# A nanobody against a lactococcin 972 family bacteriocin

The surface that this nanobody covers is built mostly of β-strands, with aromatic, aliphatic and polar side chains lying close together. It belongs to a lactococcin 972 family bacteriocin from Streptomyces. All structures and binding effects here are computed estimates, untested by experiment.

Target sequence: MAKVAVTASVLLAGMAVATPAQAASGVTRGHIGCFNYSYGDGISTTTVYFHNICKHTATINIWWKDGRIDYMRAATVKANGKGHLKHTGSIKSIYG

Starting nanobody: EVQLVESGGGLVQAGGSLRLSCVASGIIFSINAMAWYRQPPGNERDWVATIYGDKTLYADSVKGRFTVSRDNAKNTLYLQMNSLEPEDTATYYCWDANNPIWGQGTLVTVSS

Predicted complex (target, then binder):
Amino acid sequence: MAKVAVTASVLLAGMAVATPAQAASGVTRGHIGCFNYSYGDGISTTTVYFHNICKHTATINIWWKDGRIDYMRAATVKANGKGHLKHTGSIKSIYG
Amino acid sequence: EVQLVESGGGLVQAGGSLRLSCVASGIIFSINAMAWYRQPPGNERDWVATIYGDKTLYADSVKGRFTVSRDNAKNTLYLQMNSLEPEDTATYYCWDANNPIWGQGTLVTVSS
């Protein structure tokens, strides 16, 4: 869980953005580059949902830490497209 | 069908250098996030380096010694490994993060 994103008012892109504290326990939301993303605090797996809010194709890179292993996946997403990626472990970092 | 073929591994003395290559077929290579992983004997695969767009990322253990690059005209991913240490001994794998497949691997052995 990316706990630090929850503590204060939203600072993302100068827009009024939903806080990370959605109804489910441990939901993290964020914005990086062209992507709005969210993920829950999974027990053994974590699914990241993302939305390319730009008018051009962009790539999101997602890193899980599964024990000692950093595992990375990427998605190339068309303008206004949405998607998700799932892997065992917790989210280490997300790049846009 | 996408295939990844690694080459360039071998035996090298500590302090030496090797350049690994990974040739991809069946994809447009330039927009994919590509990575190198390695699997030391008796251990799980560990991430080494990633390239996507004009950005590169490295595991702390290889920063300053390894350089990932690619040649999009040749659909080839490279890993330049300098100042090799015995703990760099592993089978090195190419990874396409957009289209999750592994190559067969190329063995690097670093002798002390």

Numbering is sequential along each chain and follows no antibody scheme. Each candidate is compared with its parent sequence, the best design up to that point.

## CDR3 and CDR1 along the target's strand

The first candidate combines W95N and A97D in CDR3. Binder W95 packs on target Y71 and hydrogen-bonds to the backbone of M72. Binder A97 rests on target M72 and R73, and its backbone hydrogen-bonds to R73 and to the backbone of A74. The pair is predicted to underperform the parent sequence. No reliable pose emerges. Losing the large ring or crowding a charge against the strand could each be responsible.

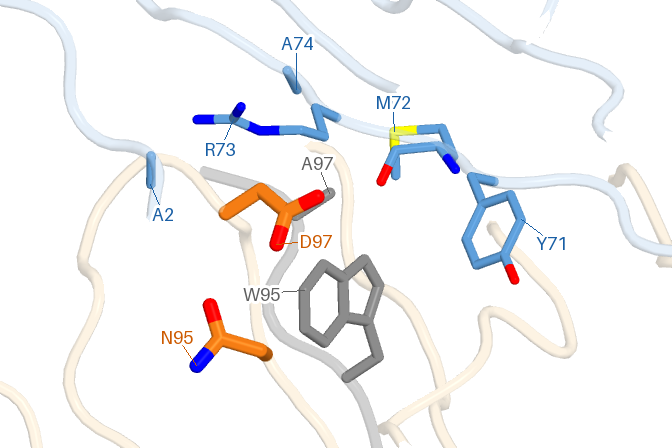
W95N and A97D near target Y71, M72, R73 and A74, with old side chains gray, new ones orange and target residues blue. These views use one predicted model apiece and draw its polar contacts as dashes; the text follows the consensus of the predictions, so the two can differ.

Next come A33G and A97P. Binder A33, in CDR1, only grazes target N61, M72 and A74, while A97 holds the strand as before. These substitutions weaken predicted binding, and the pose becomes uncertain. Proline has no backbone NH to donate and glycine may loosen CDR1, but their effects cannot be separated.

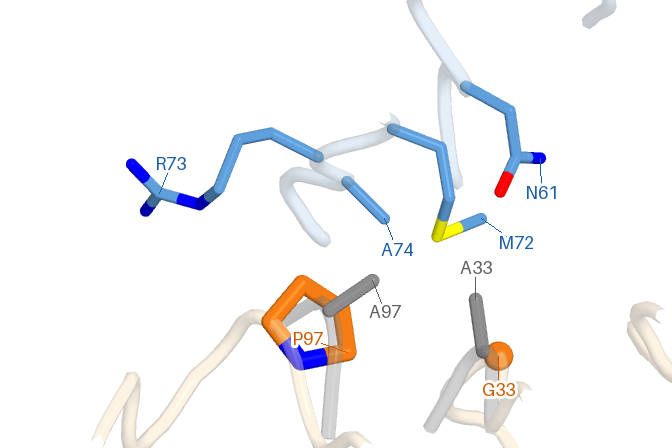
A33G and A97P overlaid on the parent's pose, beside target N61, M72, R73 and A74.

## CDR2 and the target's aromatic patch

Y52F removes the hydroxyl from a binder ring that packs against target N61. The substitution pushes predicted binding upward and is carried forward. F52 packs on target Y95, and the backbone of binder I31 gains a hydrogen bond to target T59. The less polar ring probably settles more easily against an aromatic neighbor.

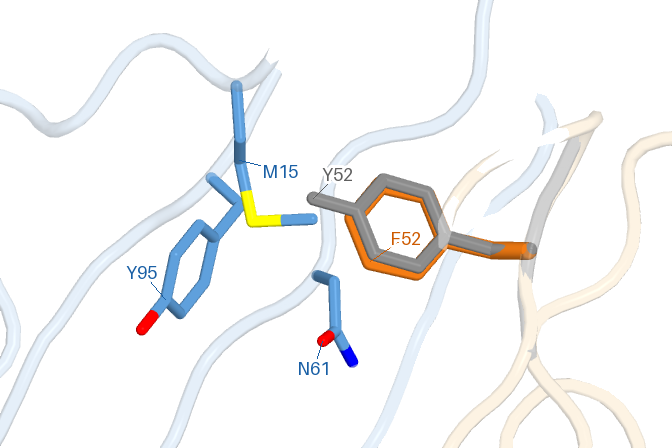
Y52F near target N61 and Y95, with the old binder overlaid on the new pose.

Binder L57 also leans on target Y95. With L57G applied, binding is predicted to be greatly reduced. The model finds no dependable placement, plausibly because glycine leaves no side chain to cover the target's ring.

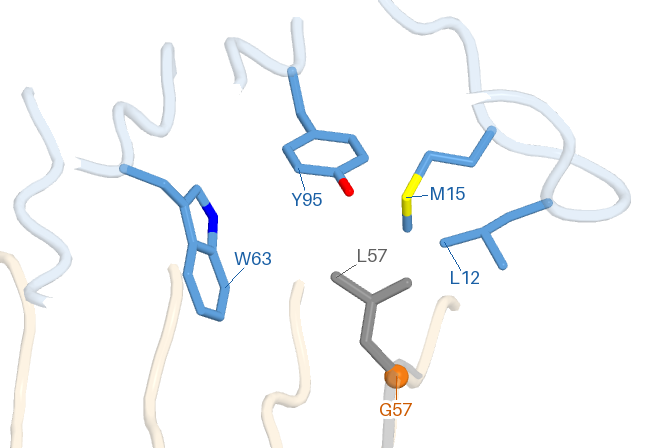
L57G overlaid on the parent's pose, near target W63 and Y95.

F52R exchanges the binder's phenyl ring on target Y95 for a long, charged side chain. The computed result is a large loss relative to the parent sequence, with no settled pose. Arginine can stack on aromatic rings, but here the cost of shielding its charge from water may outweigh that benefit.

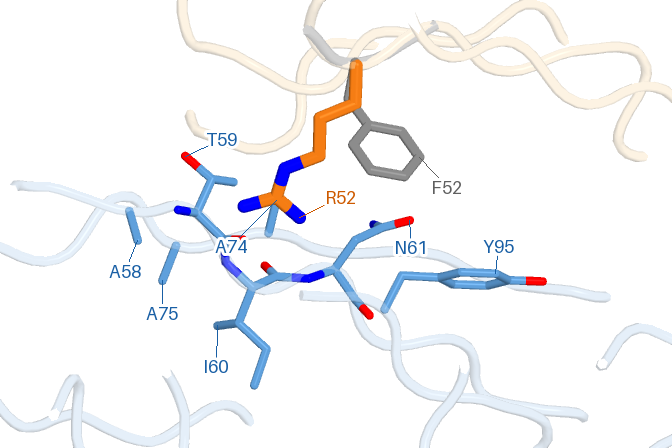
F52R overlaid on the parent's pose, near target T59, N61 and Y95.

F52K and L57N together replace both of these binder contacts with target Y95. They make the nanobody bind far worse in the prediction, leaving its position unresolved. Although neither is tested alone, the result agrees with a patch that prefers nonpolar partners.

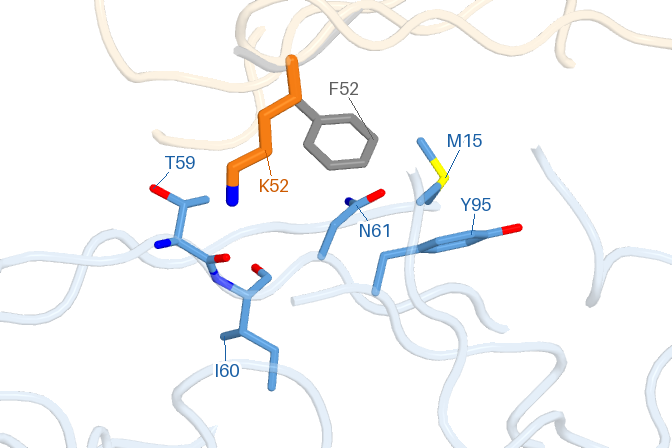
F52K from the double substitution, overlaid on the parent's pose near target T59, N61 and Y95.

## CDR3 beside the target's Y71 and R73

W95R replaces the binder tryptophan that now packs on target Y71 and M72 and hydrogen-bonds to the M72 backbone. This candidate is expected to underperform its parent, and it has no convincing pose. Arginine lacks the broad ring and would bring positive charge near target R73, either of which could hurt.

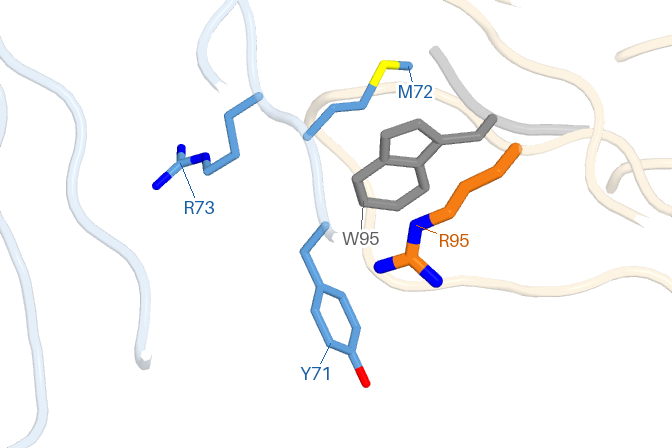
W95R beside target Y71, M72 and R73.

Binder P100 packs against target R73. P100A strengthens predicted binding and joins the parent sequence. A100 keeps that contact, the backbone of binder N98 gains a hydrogen bond to R73, and binder L57 now reaches target W63. The bond from binder I31 to target T59 disappears. Removing proline's constraint may let CDR3 lie more comfortably along the strand.

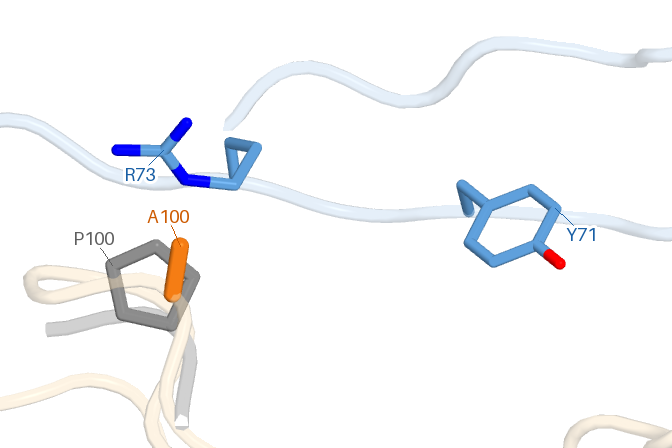
P100A beside target Y71 and R73.

## The aromatic contacts and their surroundings

The next candidate pairs M34L with L57F. Binder M34 has no persistent target contact, whereas L57 packs on target W63 and Y95. The pair pushes modeled binding upward, and both substitutions are kept. L34 remains out of contact, and F57 touches the same two rings as leucine did. Binder I31 gains packing on target T76, and F52 on target T59. A broader aromatic face at 57 is a likely contributor, though this candidate alone cannot assign the credit.

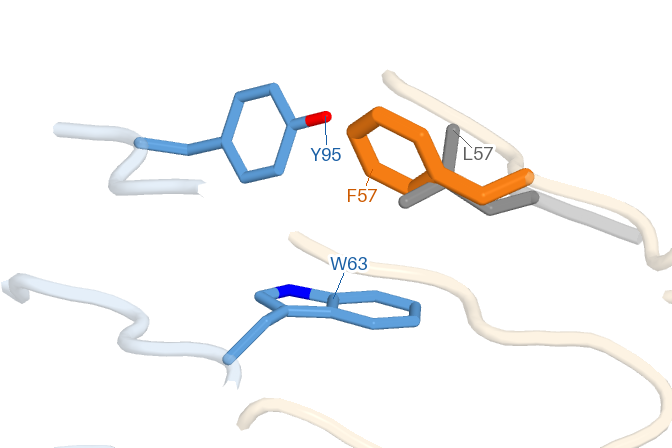
L57F against target W63 and Y95.

W95F and N99Q follow. Binder W95 here packs on target Y71 and R73 and retains its hydrogen bond to the M72 backbone, while N99 makes no lasting contact. With both applied, predicted binding is sharply reduced. F95 touches only Y71 and cannot make the hydrogen bond, and Q99 stays clear of the target. The lost contacts may matter, but so may an effect of Q99 on loop shape.

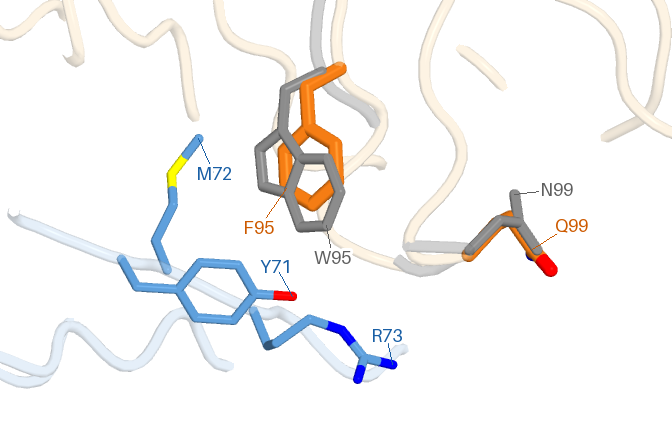
W95F and N99Q with target Y71, M72 and R73.

Another candidate combines W95F with I31D, starting from the same tryptophan contacts and from binder I31 packed on target T76. The computed result is a gain over the parent sequence, and both substitutions are carried forward. D31 has no regular target contact, while F95 packs on both Y71 and R73.

The framework contacts also shift. Binder Y37 packs on target Y71 and hydrogen-bonds to the backbone of M72, giving up its bond to the D70 backbone. Binder D46 gains packing on target I69, and F52 loses a contact with target N61. Y37 may be compensating for the tryptophan's missing bond. Since W95F appears in both a loss and a gain, its value seems to depend on context, and neither substitution can be credited alone.

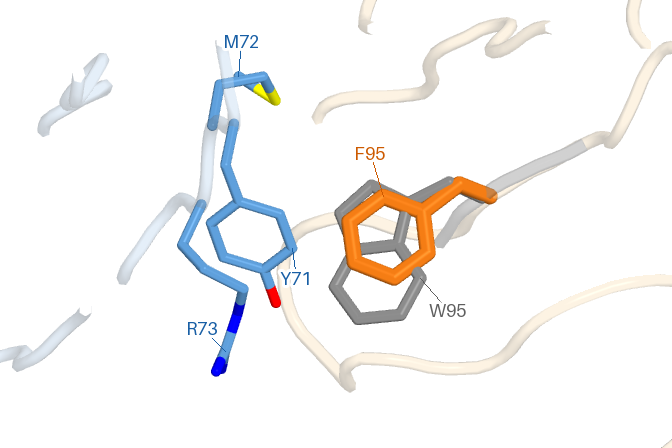
W95F near target Y71, M72 and R73, with the old binder overlaid on the new pose.

A97D and A100H enlarge two binder alanines: A97 lies on the target strand from M72 to A74, and A100 touches R73. The model has this nanobody binding far worse, with no trustworthy pose. Aspartate might seem a natural partner for R73, but either larger side chain could obstruct the close approach of the backbones.

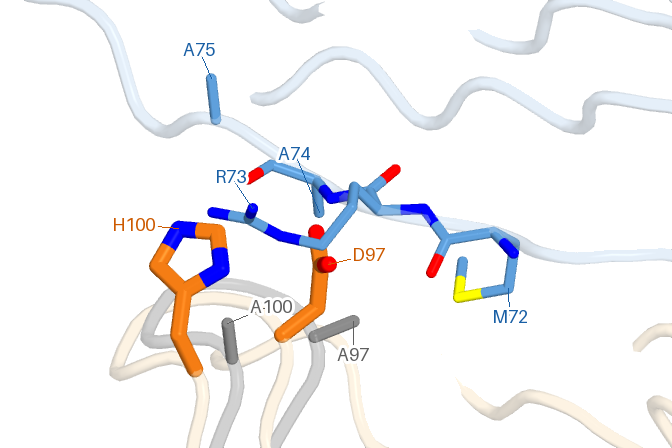
A97D and A100H overlaid on the parent's pose, near target M72, R73 and A74.

F57L restores leucine where the binder's phenylalanine packs on target W63 and Y95. The candidate is predicted to fall far short of its parent. Leucine still touches both rings, but binder Y37 loses its packing on target Y71, and binder D46 loses both its packing on I69 and a hydrogen bond to the D70 backbone. Y37 regains its bond to that backbone, and F52 its contact with target N61. This single reversal supports phenylalanine at 57 and suggests that the ring helps seat the whole binder.

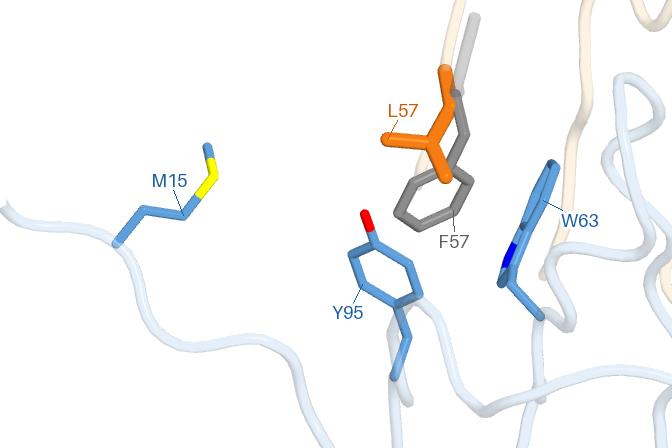
F57L against target W63 and Y95.

## CDR1 and the neighboring contacts

Binder A33 now only brushes target N61 and A74. A33D greatly weakens predicted binding, and no clear pose remains. A lightly touching residue may still have little room around it, and aspartate adds both bulk and a charge that is costly to bury.

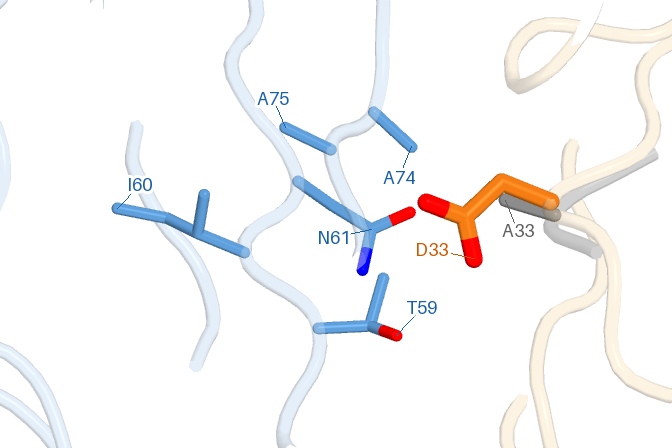
A33D overlaid on the parent's pose, near target T59, N61 and A74.

A35L and T50S alter two binder residues facing target M72. A35 scarcely reaches it, while T50 packs on both M72 and W63. Together they push predicted binding steeply downward, without a reliable placement. Leucine may crowd the methionine, or serine may miss the packing supplied by threonine's methyl group.

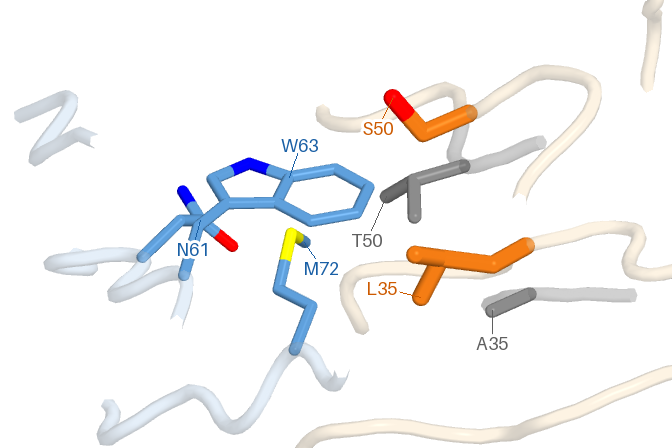
A35L and T50S near target N61, W63 and M72.

F57S puts a small polar side chain in place of the binder ring on target W63 and Y95. With it applied, binding is expected to be much reduced, and the pose is undetermined. Serine probably leaves both rings poorly covered, consistent with the results for glycine and leucine.

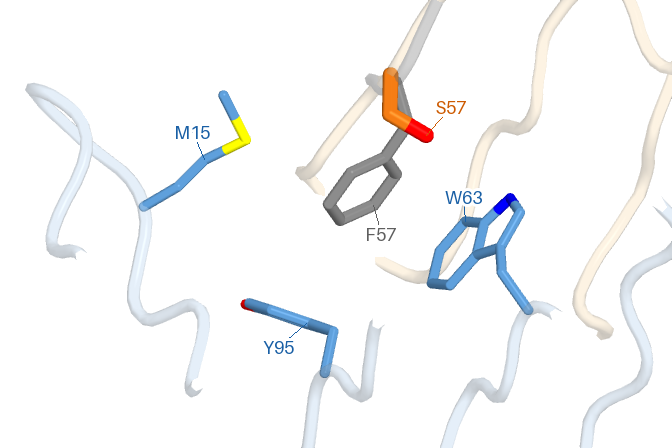
F57S overlaid on the parent's pose, near target W63 and Y95.

K55R and A97V change binder K55, which packs on target Y95, and A97, which lies against M72 and R73 and hydrogen-bonds to the strand. The predicted result is a heavy loss relative to the parent sequence. With no credible pose, the cause is uncertain, although a branched valine could hold the two backbones apart.

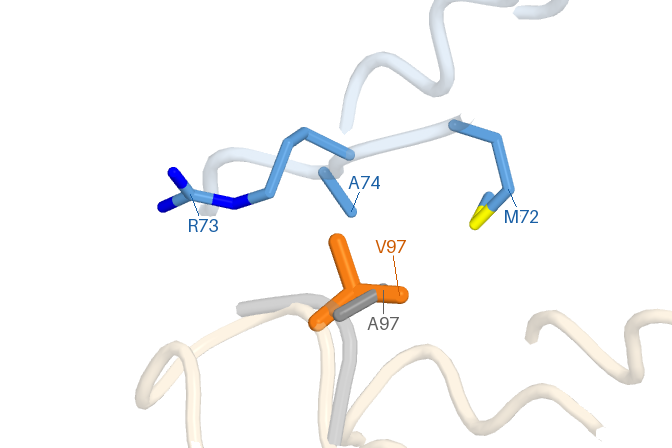
A97V from the double substitution, overlaid on the parent's pose near target M72, R73 and A74.

A33L is paired with N98S. Binder A33 lightly touches target N61 and A74, while N98 packs on A74 and hydrogen-bonds to T76 and, through its backbone, to R73. The substitutions make the nanobody bind far worse in the model, which cannot place it with confidence. Leucine may be too large, or serine too short to reach T76.

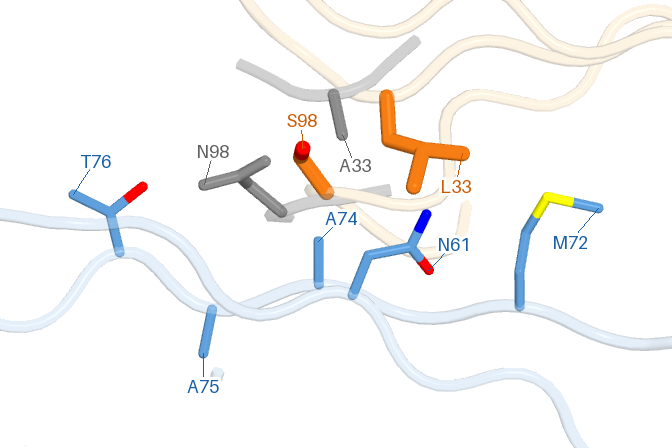
A33L and N98S near target N61, A74 and T76.

## What this target wants from a binder

The best design carries I31D, M34L, Y52F, L57F, W95F and P100A. It is predicted to bind far better than the starting nanobody, and its modeled interface is confident.

Final nanobody: EVQLVESGGGLVQAGGSLRLSCVASGIIFSDNALAWYRQPPGNERDWVATIFGDKTFYADSVKGRFTVSRDNAKNTLYLQMNSLEPEDTATYYCFDANNAIWGQGTLVTVSS

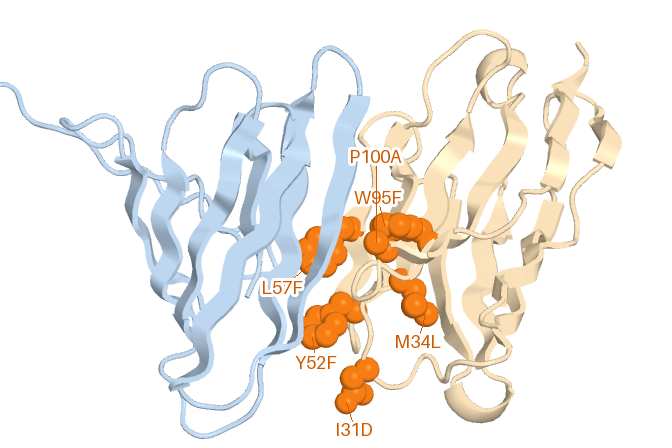
The final complex, with the target pale blue, the binder pale orange and side chains that differ from the start shown as orange spheres.

The predictions favor nonpolar aromatic rings on the patch formed by target W63 and Y95. Phenylalanine at binder positions 52 and 57 has the most direct support, with T50 and K55 packing alongside. A charge at 52, or a smaller side chain at 57, is disfavored.

Along the target segment from I69 to T76, the predictions favor close packing and backbone hydrogen bonds. Binder framework residues Y37, E44, D46 and W47 hold one end, even though D46 sits near the like-charged target D70. Binder A97 and N98 hold the other, and alanine is preferred to proline at 100. Position 95 appears to need an aromatic ring against target Y71, with phenylalanine succeeding only in the candidate that also carries I31D.

The models also favor keeping alanine at binder positions 33, 35 and 97. Every candidate that changes one of them fares worse, although only A33D is tested alone. Added bulk or charge at these positions is best avoided, even where the existing contact looks slight.